Scientist: The target is a DUF192 domain-containing protein from Pseudomonadota, possibly a single domain of it: MKSLLASASLAILVMSYLPAASADMLVCDLHFSNGQSLKSVPVATTLPQMEKGLSQRKDIGPGMLFAWPQAELRTFWMRDTWVPLSIGFFDEAGKLFKIEDMQPNSDTHHESGLPARYALELAAGQYPIVGLRPGDFLSVGECKK

The starting design is a 63-residue minibinder: QDSEEALELLKRMLRMRSKPPDEVKRILKENFSKFSEEQREQIKELMKEYGSDHMKKFWESLQ

How does it sit?

Colleague: All structures and outcomes here are computed, not measured. The loop after the binder's first helix runs along a target strand, with binder R17 and K19 pairing backbone to backbone with target W77 and T75. R17 also forms a salt bridge to target E121, while binder S18 rests against target F66 and F76.

On one flank, binder R12 and M16 meet the target helix carrying L47 and E51. Elsewhere, binder P21 lies over target L73 to T75, and binder E49, Y50 and S52 cover a patch around target R79 and H109.

Scientist: What does R12N/R15M do in the first round?

Colleague: It is predicted to destabilize the complex greatly. In the parent's first helix, R12 leans on target L47 and pairs with target E51, whereas R15 only grazes target W77. The variant has no reliable placement. Losing the salt bridge may matter, but the two mutations cannot be separated.

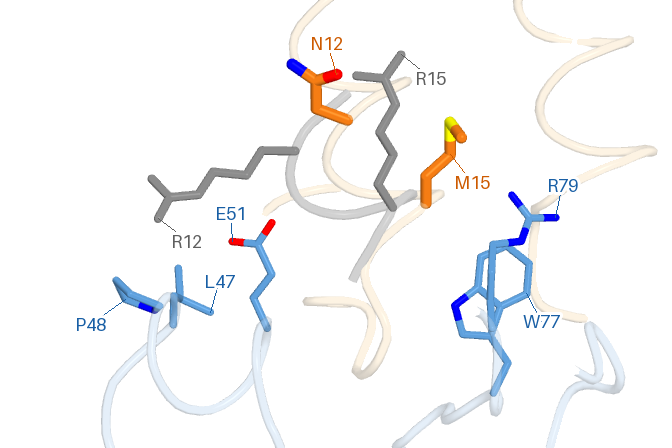
R12N/R15M near target L47, E51 and W77, with old side chains gray, new ones orange and target residues blue. The close-ups each come from a single predicted structure, whose polar contacts are dashed; the text goes by what most predictions agree on, which may be fewer bonds.

Scientist: And K19L/E49W?

Colleague: A large predicted loss. Binder K19 lies against target T75, W77 and H109, and E49, in the binder's third helix, pairs with target R79. Both charges give way to hydrophobic groups, ruling out that salt bridge, though the variant is too uncertainly docked to assign blame.

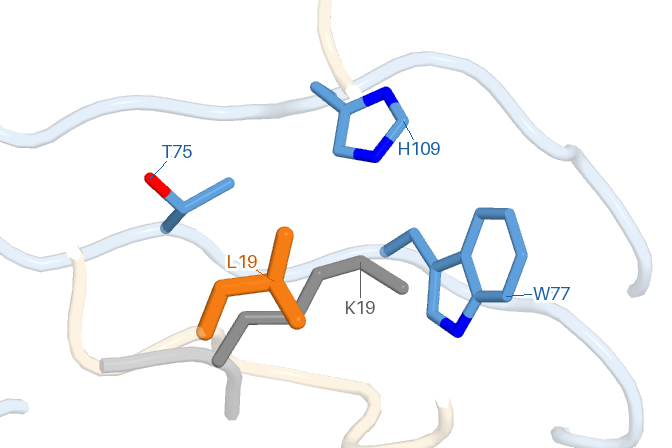
K19L laid onto the parent's pose, beside target T75, W77 and H109.

Scientist: What about R17K alone?

Colleague: Predicted affinity is far lower, and no dependable binding mode emerges. The parent's arginine hydrogen-bonds to target T81 and the W77 backbone while reaching target E121. Lysine keeps the charge but lacks arginine's broad fan of donors, which may matter in this version of the loop.

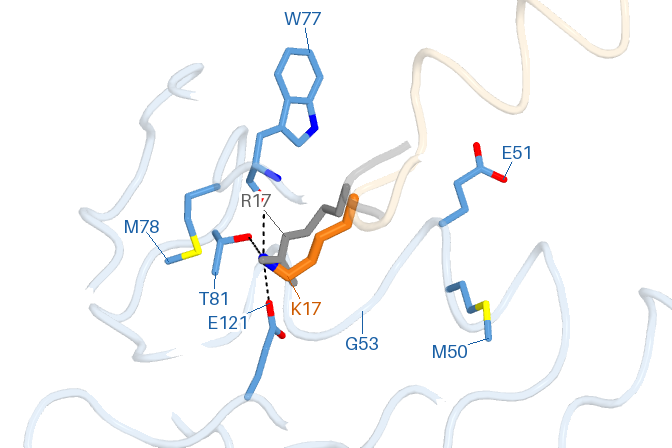
R17K among target W77, T81 and E121.

Scientist: How does R17V/Y50L fare?

Colleague: The calculation strongly disfavors it and cannot settle on a placement. Valine cannot replace the salt bridge to target E121, and leucine removes the binder ring that lies against target W77 and R79. Either could contribute.

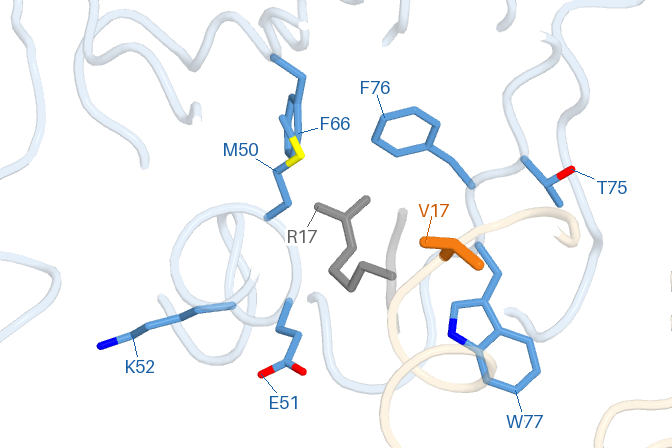
R17V superimposed on the parent's pose, near target M50, F76 and W77.

Scientist: And R17K/Y50F?

Colleague: This brings a large predicted loss, with no trustworthy pose. Phenylalanine keeps the ring at binder position 50 and drops only the hydroxyl. Since R17K alone fares similarly, we learn little about that hydroxyl.

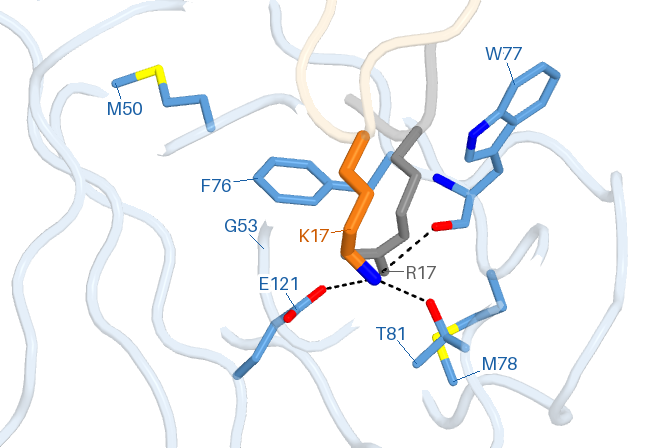
R17K with target G53, W77, T81 and E121.

Scientist: What happens with S18W/S52N?

Colleague: The pair is predicted to destabilize the complex severely. Binder S18 sits against target F66 and F76, and S52, in a later binder loop, touches target H109. Tryptophan may be too bulky beside those phenylalanines, although there is no reliable structure to confirm it.

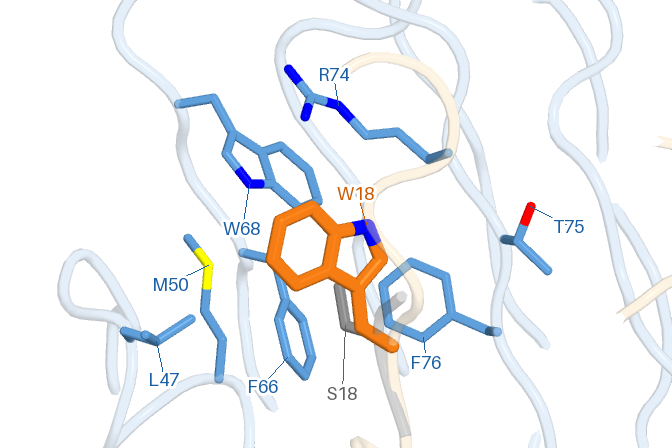
S18W laid onto the parent's pose, near target F66, W68 and F76.

Scientist: And S18A?

Colleague: That is a predicted gain, and it becomes the parent. Alanine touches the same target rings, F66 and F76. The likely benefit is chemical: it stays small while removing a hydroxyl that is costly to bury against a nonpolar surface.

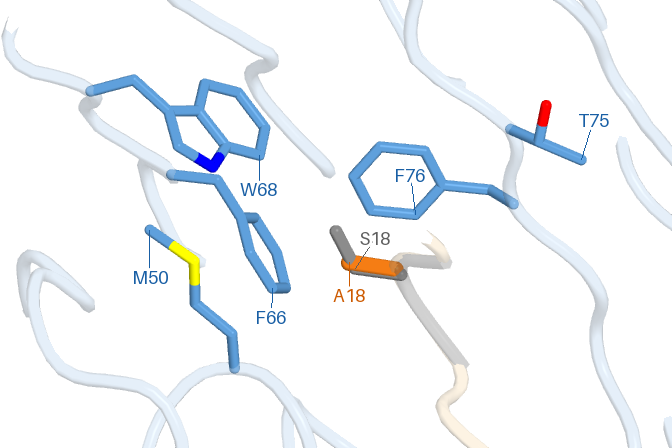
S18A beside target M50, F66 and F76.

Scientist: What does S52N do on that parent?

Colleague: Predicted affinity is lower, so serine stays. Asparagine keeps the contact with target H109 and adds hydrogen bonds to target T75 and E111. The contacts don't explain the loss, a reminder that extra hydrogen bonds need not improve a design.

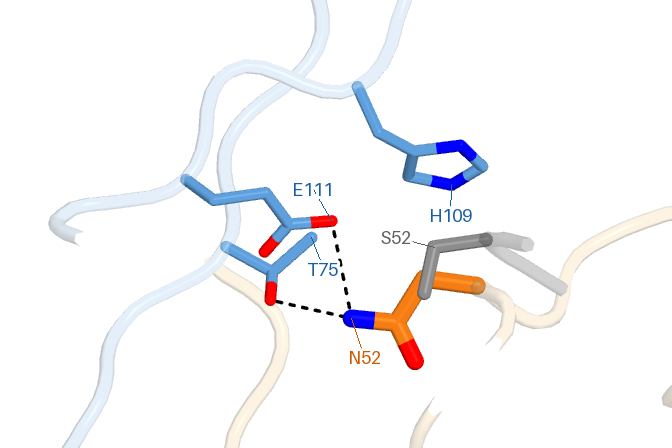
S52N with target T75, H109 and E111.

Scientist: How about M16A/R17K?

Colleague: The calculation favors it, and both mutations carry forward. Binder A16 gives up target L47 but still touches target E51. Binder K17 keeps the links to target W77, T81 and E121, meets target G53, and adds backbone hydrogen bonds to target M50 and E51. Binder A18 also gains a backbone bond to target M50.

Perhaps a smaller neighbour lets the lysine-bearing loop settle against the target helix. R17K alone is disfavored in the starting design, so context seems to matter, whether through M16A, S18A or both.

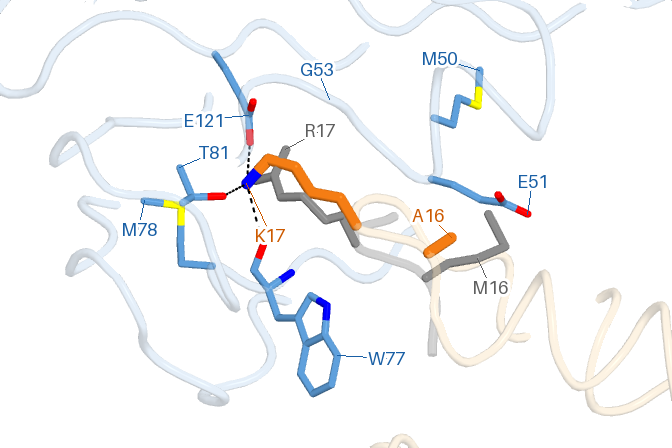
M16A/R17K near target M50, E51, W77 and E121.

Scientist: What comes of R15S/D22E?

Colleague: It is predicted to stabilize the complex and becomes the parent. D22, in the binder's second helix, sits near the similarly charged target E72 and against target L73; glutamate only skims them. Eased repulsion is plausible. Binder position 15 grazes target W77 either way, and binder Y50 picks up contact with target R79. Neither mutation can take sole credit.

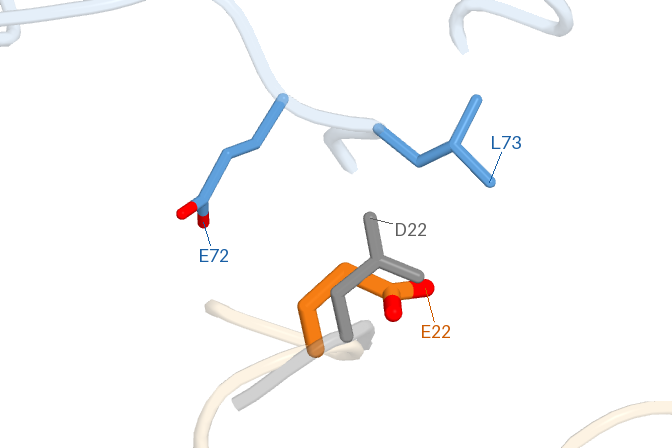
D22E beside target E72 and L73.

Scientist: And M13S/K19V?

Colleague: Predicted affinity falls sharply, leaving the pose unresolved. M13, in the binder's first helix, rests on target L47, and serine offers much less nonpolar surface. At binder position 19, a short, branched valine may fail to span target T75, W77 and H109 as lysine does.

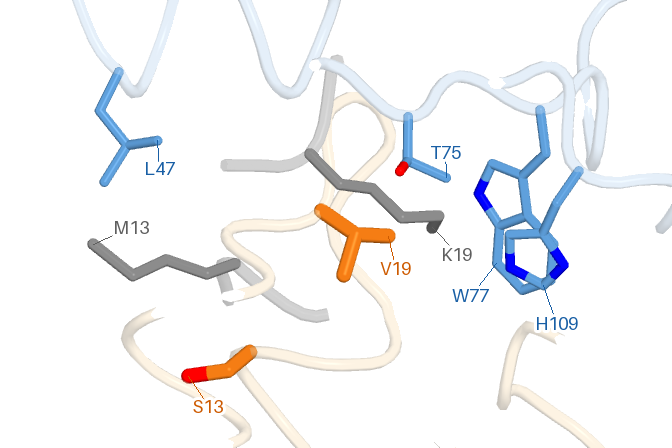
M13S/K19V with target L47, T75, W77 and H109.

Scientist: What about G51A/S52N?

Colleague: Predicted affinity is essentially unchanged, and the parent stays. Binder loop position 51 hardly reaches target H109 with either residue. Binder N52 keeps its contact with that histidine and adds a hydrogen bond to target E111, for no evident net benefit.

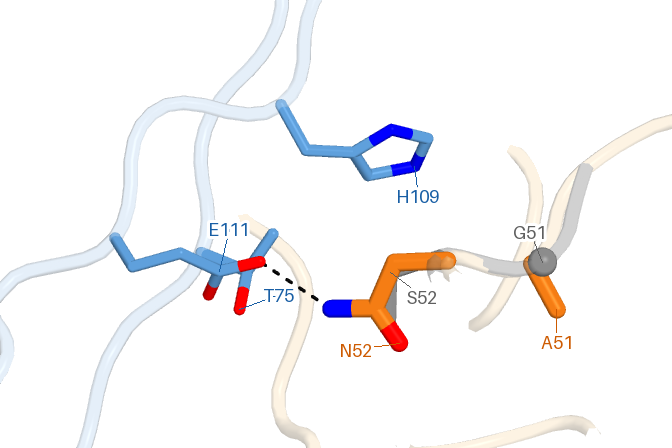
G51A/S52N near target T75, H109 and E111.

Scientist: And M13F/S52N?

Colleague: A large predicted loss. Binder F13 still meets target L47, and N52 bonds to target E111. Binder K17 gains target F76, but binder R12, K17 and P21 lose their contacts with target L47, G53 and L73, respectively. The rigid ring may shift the interface, though this round does not isolate it.

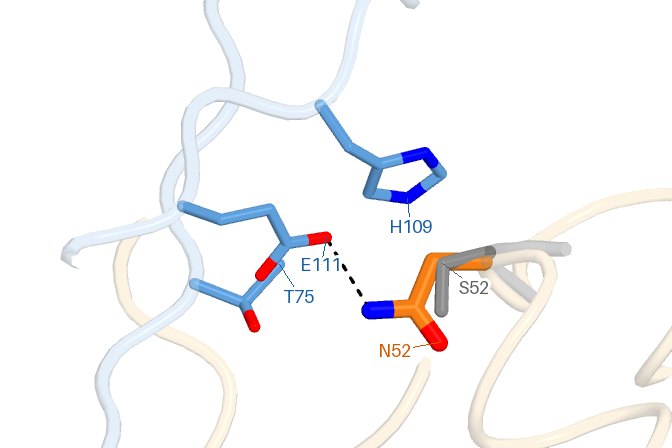
S52N alongside target T75, H109 and E111.

Scientist: How does K17R/A18P come out?

Colleague: It is heavily disfavored by the calculation, with no convincing placement. Binder A18 makes a backbone hydrogen bond with target M50. Proline has no amide hydrogen and restricts the backbone, so it could disrupt this loop, whatever arginine contributes.

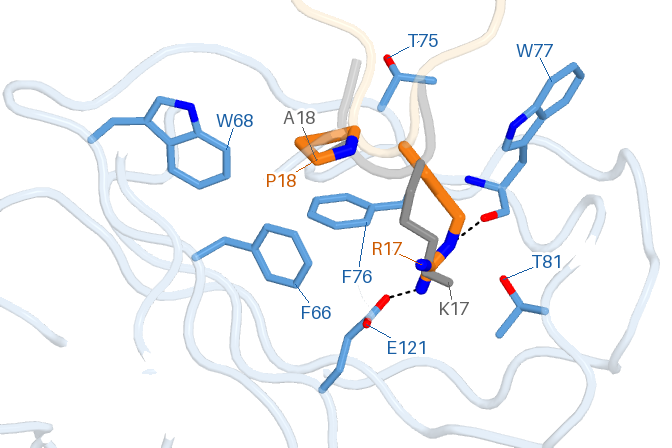
K17R/A18P among target F66, F76, W77 and E121.

Scientist: And K17R/S52T?

Colleague: Predicted affinity is lower. Binder R17 keeps the salt bridge to target E121 and bonds to target T81, while binder T52 touches target T75 as well as H109. However, binder E49 loses a backbone hydrogen bond with target R79. That might offset the additions, but the cause is unclear.

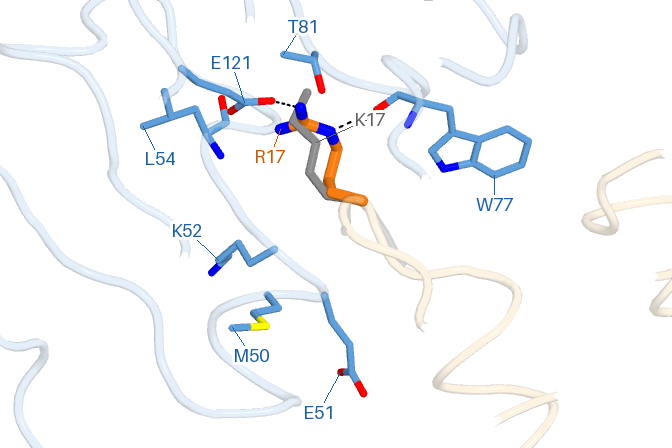
K17R near target E51, W77, T81 and E121.

Scientist: What does A18Y/K19N do?

Colleague: It is predicted to destabilize the complex greatly, and the docking becomes uncertain. Tyrosine may crowd target M50, F66 and F76, where alanine fits, echoing the tryptophan round. Asparagine also shortens the binder side chain lying along target W77 and H109.

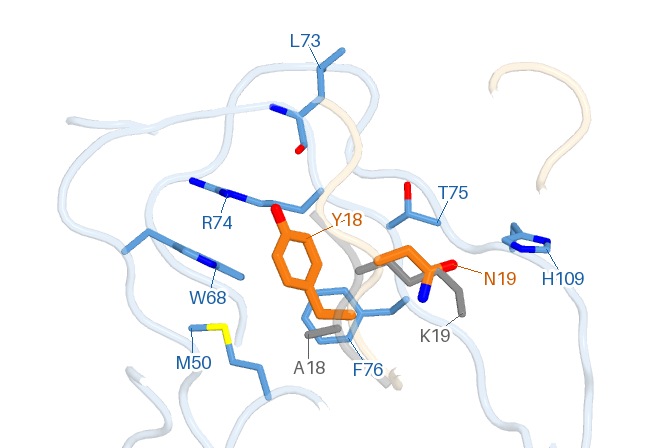
A18Y/K19N overlaid on the parent's pose, near target M50, T75, F76 and H109.

Scientist: And S52G?

Colleague: The predicted loss is large. Without a side chain, binder position 52 scarcely reaches target H109. Binder E49 loses its backbone bond with target R79, and binder E22 comes against the negatively charged target E72. A more flexible loop could account for these wider shifts.

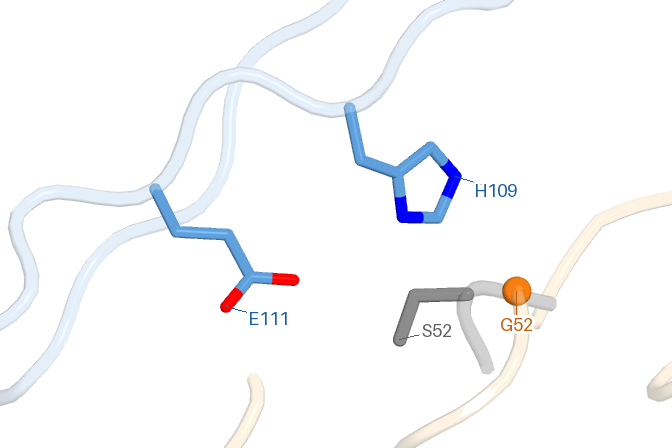
S52G beside target H109 and E111.

Scientist: Which design is best overall?

Colleague: The one carrying R15S/M16A/R17K/S18A/D22E, with a confidently modelled interface and predicted affinity far above the start: QDSEEALELLKRMLSAKAKPPEEVKRILKENFSKFSEEQREQIKELMKEYGSDHMKKFWESLQ

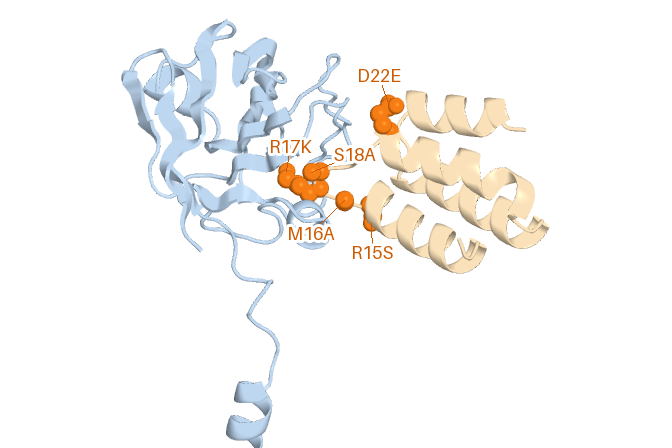
The final complex, with the target pale blue, the binder pale orange and side chains that differ from the start as orange spheres.

Scientist: So what does this target want from a binder?

Colleague: The predictions favor a loop whose backbone bonds to both the target strand, at T75 and W77, and the target helix, at M50 and E51. Binder position 18 does best small and nonpolar against target F66 and F76, the only gain traced to a single mutation. Position 17 supplies a positive charge for target E121, with lysine favored in the loop where alanines flank it. Position 19 keeps its long lysine.

Around that core, the favored design has binder R12 and E49 paired with target E51 and R79. Binder M13 covers target L47, binder P21 lies over target L73 to T75, and the ring of binder Y50 meets target W77. Binder S52 touches target H109, and binder H54 bonds to target E111.

The predictions argue against glycine at binder position 52, and show no reward for asparagine's extra hydrogen bonds there. More tentatively, since the evidence comes from paired mutations, they advise against large rings or proline at binder position 18, replacing K19 or M13, removing the flanking salt bridges, and pressing an acidic side chain against target E72.